A minibinder against the UPF0250 protein DW133_05785

The target was the Sutterellaceae UPF0250 protein DW133_05785: MTDKQNLIEEQDSLIEFPCDFPIKVMGASVPHFAETIGAAVRELVPDFDPTTITERKSTGNKYTALTVTVRATSRAQLDSIYLMLTSHPLVKIVL

The starting design was an 89-residue minibinder: QAARALKALLRRHERALVNDAEPEEDEPFEDYDAGEDMRSYLRYMASALPDARERRRVFRAGERVLEEALRRGVKRFSAAELLRLADEL

The two are predicted to dock like this:
Amino acid sequence: MTDKQNLIEEQDSLIEFPCDFPIKVMGASVPHFAETIGAAVRELVPDFDPTTITERKSTGNKYTALTVTVRATSRAQLDSIYLMLTSHPLVKIVL
Amino acid sequence: QAARALKALLRRHERALVNDAEPEEDEPFEDYDAGEDMRSYLRYMASALPDARERRRVFRAGERVLEEALRRGVKRFSAAELLRLADEL
């Protein structure tokens, strides 16, 4: 696929694949939250590097928000990741 | 019309989200840009629409709702909150 075709597809689409797509994953602050989510993502994205996950905690440390940036190659792949995250027992919100 | 299409899209994705509830208001994330995160999610949702013109119109309608939410001081977003604002606008 040429750079020209990628530019044409970018004009016709809100998301151009492949791309680095940031997903926010929020849940209660439990031990190993980021590690657990990273492992689950890696099952769907074998090339995913879990050390790239960043996290922030709420002011009282009750909640943790992760930024999980994945190299998405298709809409179907991105859908699979969102479905797994939204059904994960530790995850309260996915954006 | 774009507002109706936006609301239909938000309702469809409401069932795909973990839940509509945000973390409790007395437990905020300081210096957190919830607007940018929700914009990324709007882009994800709207990209499922097959018609390119409709995708752009729905995405921009969603951006207008998001900007209004930010102007009102909403710090956390869910599909339900955006639906409520879309009904007002």

The site ran from target L14 and I15, past the helix bearing R75, D79 and Y82, and across the strands to the loop around S58 and T59. The binder laid its second helix on the first part of this surface and draped a long acidic loop over the rest. Every structure here, and every gain, loss or tie, was computed rather than measured. Each step made one or more swaps in the parent sequence, meaning the best design up to that point.

For the first step, P23V with Y44K, the model expected binding to fall sharply. Binder P23 had no stable partner, but Y44 had rested against target F21, R75, L78 and Y82 and hydrogen-bonded to D79. The variant could not be placed reliably. A lysine probably suited that largely nonpolar recess poorly, although the loop swap may have contributed.

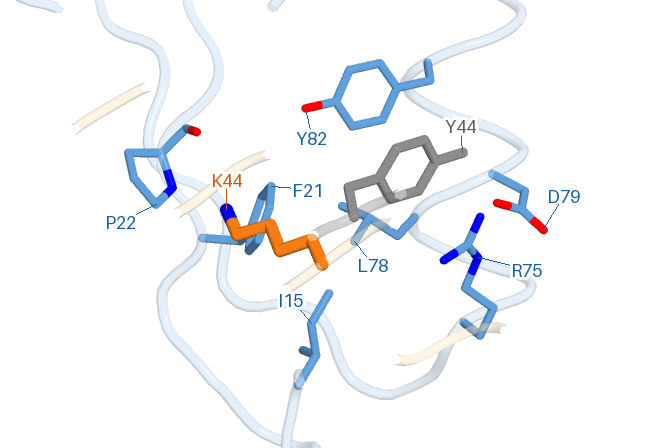
Y44K laid onto the earlier pose, with the old side chain gray, the new one orange, and target residues including F21, R75, D79 and Y82 blue. These views use one predicted model apiece and draw its polar contacts as dashes; only those that persist from model to model count as bonds in the text.

The Y44L and A48S variant underperformed the parent sequence in predicted binding. Binder A48 had only grazed target R75, and again no convincing complex emerged. Leucine is hydrophobic but lacks tyrosine's flat ring and hydroxyl, so greasiness alone may not have been enough at position 44.

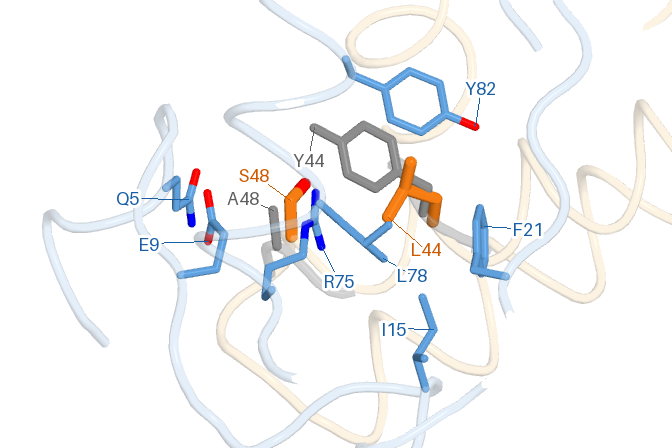
Y44L and A48S near target I15, F21, R75, L78 and Y82.

For A16D with S40N, the predicted outcome was a gain of affinity, and both swaps were carried forward. Before and after, binder residue 16 merely brushed target T86, while residue 40 sat at the fringe of target F21 and P22. The contacts did not explain the gain.

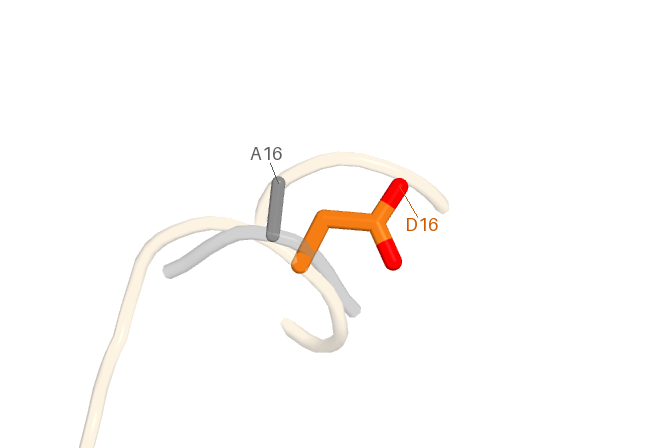
A16D, with no target residue near enough to be drawn.

The computed binding outcome for N19S with Y41W, set against the parent sequence, was a wash, and neither was kept. In the binder's loop, serine traded asparagine's contact with target T86 and hydrogen bond to the V91 backbone for packing against I93. The tryptophan held target L95 but left Y82. New contacts from binder A21 to target Y63 and binder M38 to target L95 may have compensated.

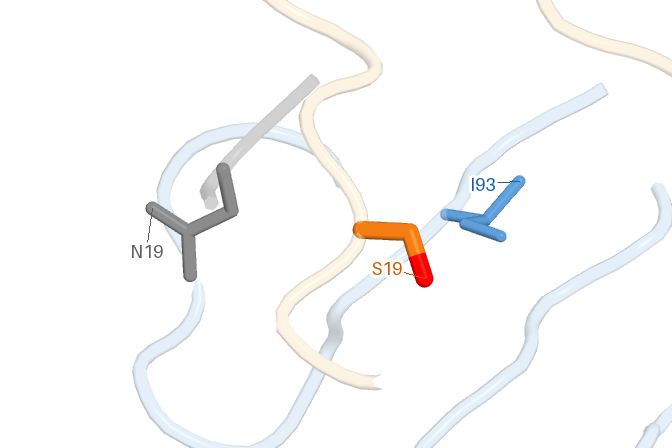
N19S beside target I93, with the old binder laid onto the new pose.

For F29Y with A46G, the model expected binding to fall. Binder F29 had lain across target R56 to S58 and Y63 to A65, whereas the tyrosine found no lasting contact, and its neighbours lost their hydrogen bonds to target T59 and R56. Binder residue 46 stayed marginal to target L14, but glycine could have loosened the second helix, so either swap might have been responsible.

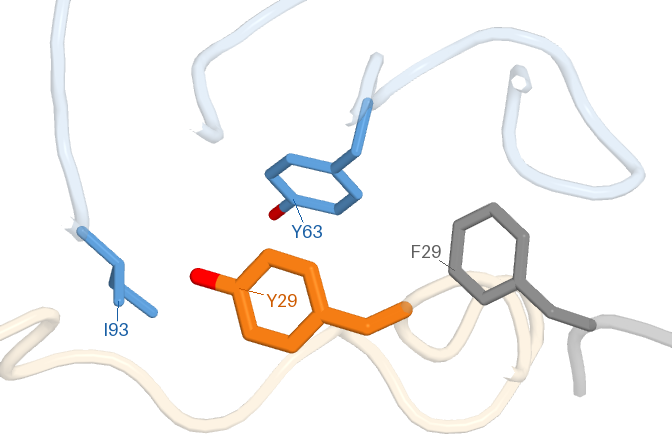
F29Y with target Y63 and I93, the old binder overlaid on the new pose.

The D26Y and R56W variant roughly matched the parent sequence in predicted binding and was set aside. Binder residue 26 remained unengaged, while the tryptophan on the third helix met target E9 and E10 instead of Q11. Binder N40 also settled against target F21 and bonded to the P22 backbone, without net benefit.

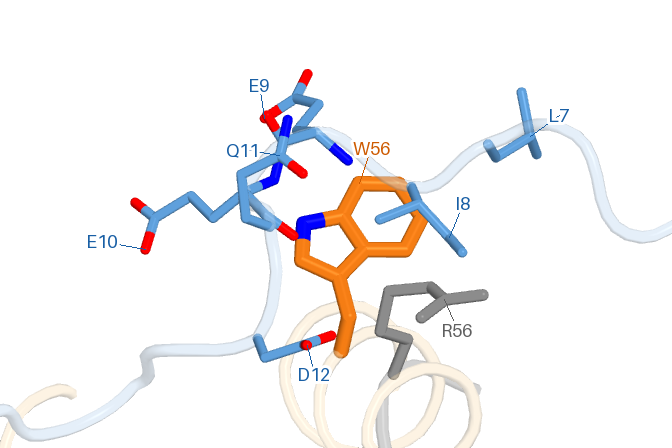
Binder R56W alongside target L7 through D12.

For N19A with R55V, the predicted outcome was a loss of affinity. The valine still leaned on target L14, but the alanine gave up target T86 and the V91 hydrogen bond, and only skimmed I93. Serine had lost the same contacts while gaining others, so the lack of compensation may have mattered here, as may the loss of the arginine.

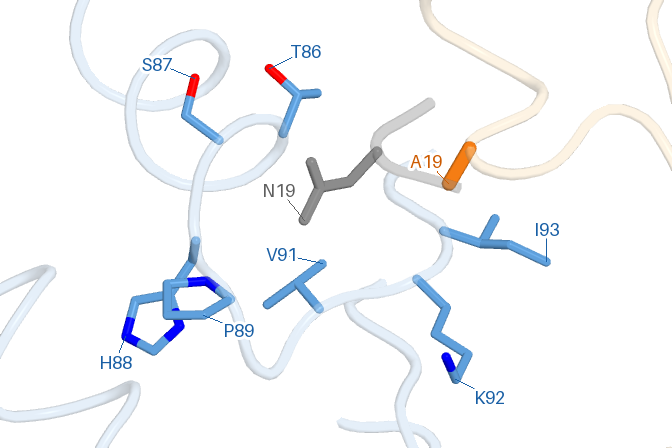
N19A near target T86, V91, K92 and I93.

Compared with the parent sequence, the modelled binding outcome for D16S with Y41F was a gain, and both were retained. Binder S16 now lay against target V94, sharing a backbone hydrogen bond with that strand. F41 kept target Y82 and L95, so that packing did not need the hydroxyl. Binder D37 reached target L95 and binder N40 engaged target F21 and P22, while binder Y44 let go of F21. Neither swap could be credited alone.

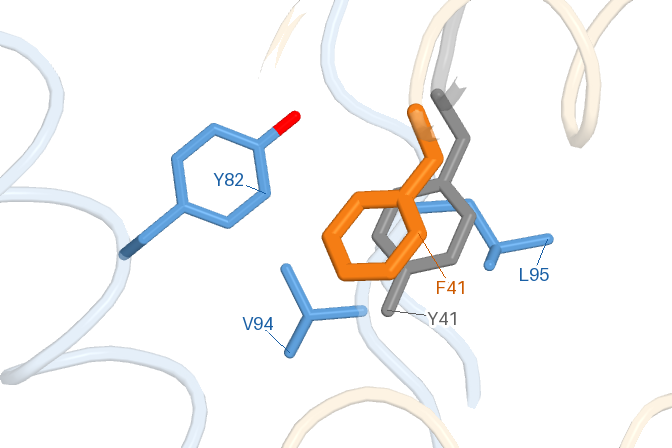
Y41F with target Y82, V94 and L95.

For Y44R, F59Y and R60Y together, the model expected binding to drop steeply, and it found no dependable pose. Binder F59 had covered target L14, and binder R60 had no regular partner. The likeliest trouble was at position 44, where arginine replaced a well-packed ring and would have brought a positive charge next to target R75.

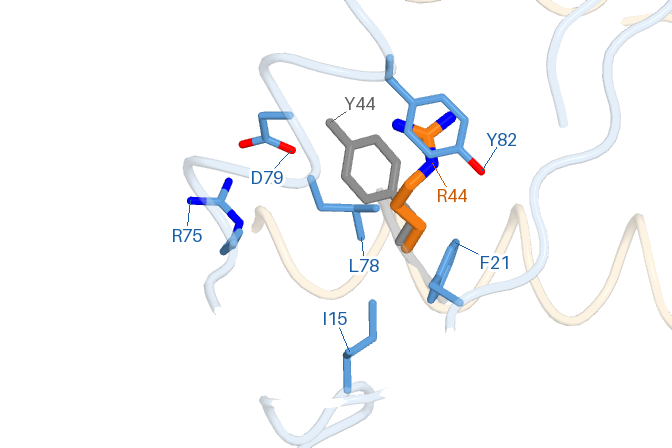
Y44R among target F21, R75, L78, D79 and Y82.

The Y44F variant fell short of the parent sequence in predicted binding. The ring still sat against target R75, L78 and Y82, and its backbone still bonded to R75, but the hydrogen bond to target D79 was gone. Since only a hydroxyl had been removed, that bond appeared to be worth having in this background.

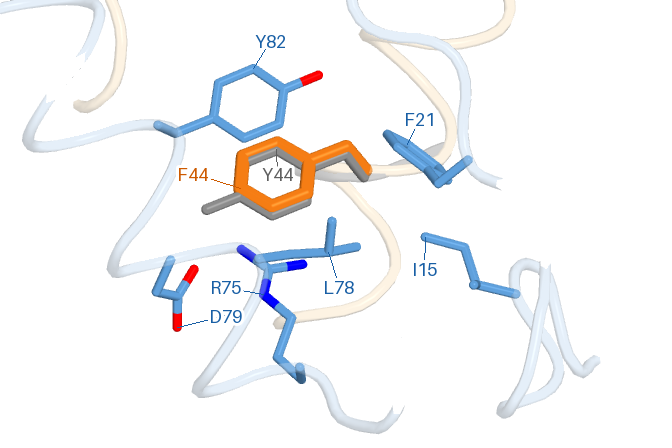
Y44F beside target R75, L78, D79 and Y82.

For F41T, the prediction was a loss of affinity. Threonine reached target L95 but not Y82, and binder S16 lost its packing against target V94, although binder Y44 recovered target F21. Tryptophan had also missed Y82 in a variant that held level, so the difference probably lay in aromatic bulk more than in that one contact.

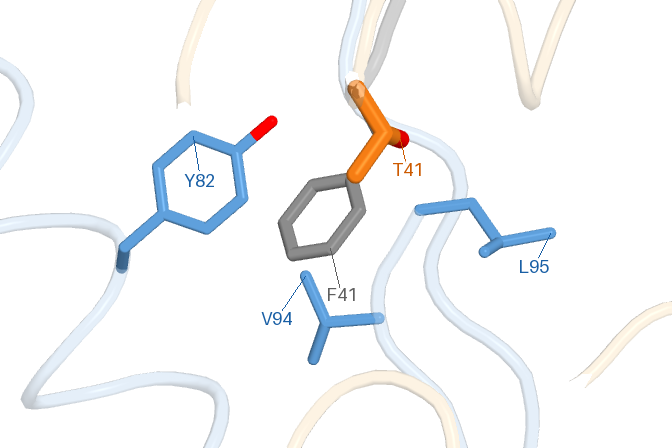
F41T near target Y82, V94 and L95.

The computed binding outcome for Y44L with S47Q was a large loss relative to the parent sequence, with no trustworthy placement. Binder S47 had tucked against target I15 and hydrogen-bonded to R75. A longer glutamine may have crowded that spot just as leucine removed the ring and hydroxyl one helical turn away.

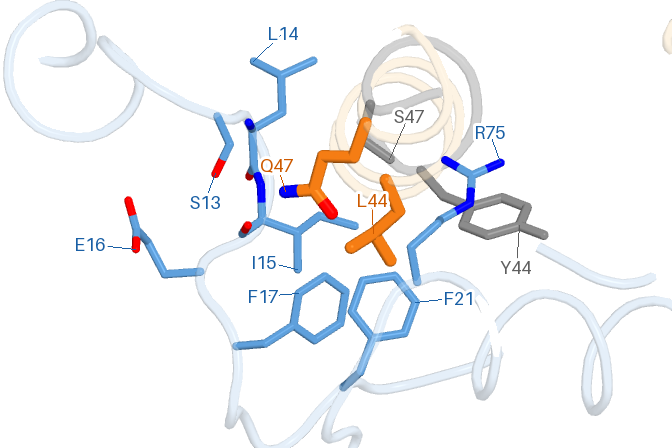
Y44L and S47Q laid onto the earlier pose, near target L14, I15, F21 and R75.

For F29S with Y44F, the model expected binding to hold, and the parent sequence stayed. F44 again lacked the bond to target D79, and S29 retained only target R56. In the binder's loop, D26 took over from E27 in bonding to target S58. Because Y44F alone had been unfavorable, F29S seemed to offset it, perhaps through this rearrangement.

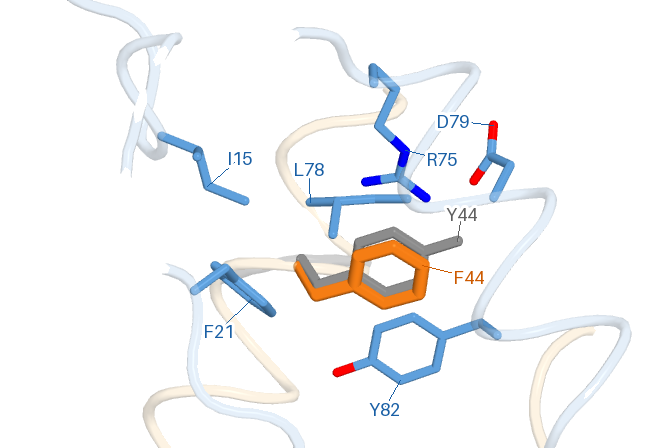
Y44F with target F21, R75, L78, D79 and Y82.

The P23I variant paralleled the parent sequence in predicted binding and was not adopted. Unlike the proline, isoleucine nestled against target Y63, K92 and I93. Binder E22 and E24 made backbone hydrogen bonds to target Y63, and E22 formed a salt bridge with target K92. Meanwhile binder S16 and D37 lost their packing against target V94 and L95, respectively, which may have cancelled the benefit.

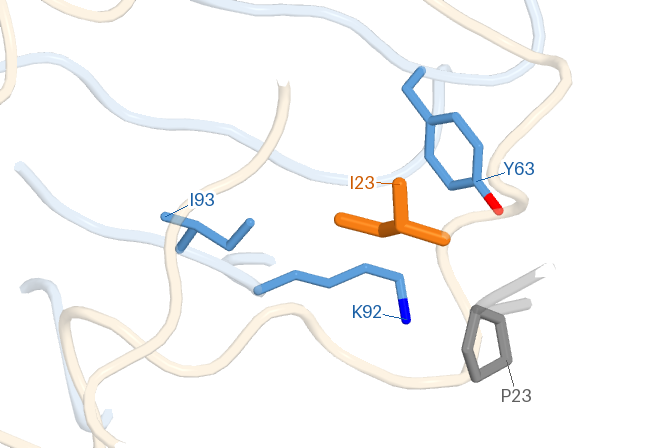
P23I with target Y63, K92 and I93, the old binder laid onto the new pose.

For V18P, F29H and R56Y, the predicted outcome was a gain of affinity, and all three entered the parent sequence. The pose shifted. Binder P18 met target S87 where valine had been idle, H29 kept only target R56, and binder Y56 lost the arginine's faint contact with target D12. As with F29S, binder D26 displaced E27 at target S58, now also bonding to the G60 backbone. Giving up the phenylalanine may have let the loop settle better, but no swap was isolated.

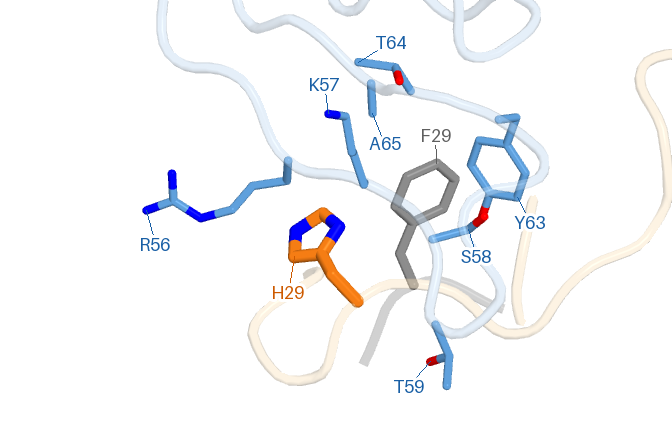
F29H near target R56, S58, Y63 and A65.

Against this parent sequence, the modelled binding outcome for H29W with M38P was a heavy loss. The tryptophan moved from target R56 to M26 and I93, and binder E27 lost its backbone bonds to target T59. Proline gave up methionine's contact with target L95 and probably distorted the second helix, having no amide hydrogen to donate. New loop contacts with target K62 and R56 did not rescue the pair.

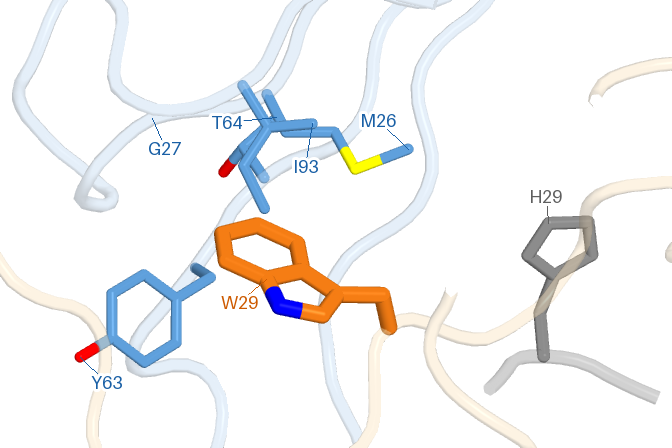
H29W with target M26, Y63 and I93, the old binder overlaid on the new pose.

For D26S with R43Y, the model expected binding to fall a long way, and the complex became uncertain. Binder D26 had hydrogen-bonded to target S58 and the backbone of G60, N61 and K62, the kind of loop that can cradle a carboxylate. A neutral serine could hardly have done the same, though replacing binder R43, which lay against target L14, may also have hurt.

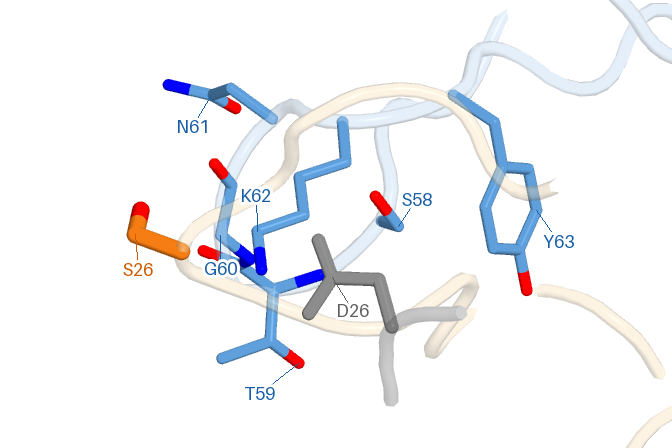
D26S laid onto the earlier pose beside target S58 through Y63.

The D26E and E27A variant trailed the parent sequence in predicted binding. Glutamate kept the charge but only grazed target Y63, suggesting that it was too long for the aspartate's niche. A27 no longer made the backbone bonds to target T59. Further away, binder Y32 gained target K24 while binder F41 slipped off target Y82.

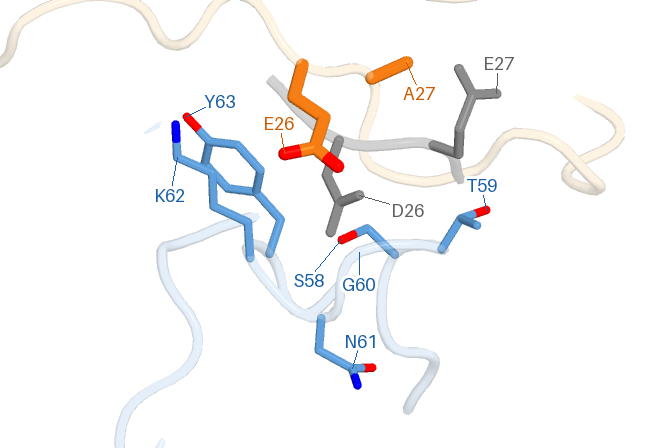
D26E and E27A next to target S58 through Y63.

For E27T, the predicted outcome was a gain of affinity, and the swap was kept. Threonine surrendered the backbone bonds to target T59 and scarcely met Y63. The pose shifted, taking binder D26 away from target S58 and G60, but bringing binder P28 onto target Y63 and I93 and binder D31 onto target S58. The benefit presumably came from reseating the loop rather than from the threonine's own contacts.

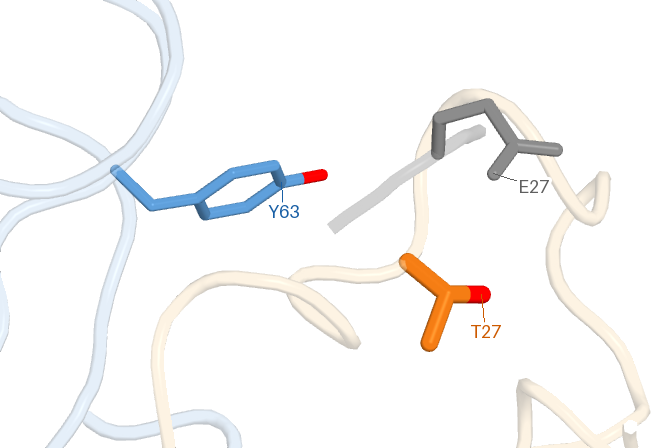
E27T near target Y63, with the old binder laid onto the new pose.

That variant was the best overall, with a confidently modelled interface and far better predicted binding than the start. It carried A16S, V18P, E27T, F29H, S40N, Y41F and R56Y: QAARALKALLRRHERSLPNDAEPEEDTPHEDYDAGEDMRNFLRYMASALPDARERYRVFRAGERVLEEALRRGVKRFSAAELLRLADEL

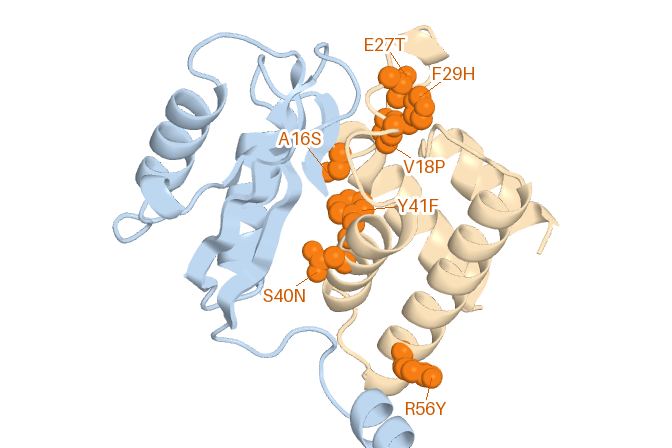
The final complex, with the target pale blue, the binder pale orange and side chains that differ from the start as orange spheres.

Taken together, the predictions favored a binder anchored by its second helix. Position 44 called for tyrosine, with its ring against target R75, L78 and Y82 and its hydroxyl on D79. Position 41 preferred an aromatic ring by target Y82 and L95. Around these, binder N40 met target F21 and P22, a small S47 fitted target I15 and R75, and binder R43 and F59 covered target L14. Binder D37 and M38 lay against target L95, and binder S16 paired with the backbone of target V94, though none of these supporting residues was tested alone.

The loop was more adaptable. The favored version had threonine at 27, proline at 18 and 28 against target I93, histidine at 29, and acids at 22 and 26 forming salt bridges with target K92 and K62. Extra loop contacts did not in themselves improve predicted binding. The predictions argued against charged or aliphatic residues at 44 and threonine at 41 and, less certainly because the swaps came in pairs, against proline or glycine in the second helix, glutamine at 47, and serine or glutamate at 26.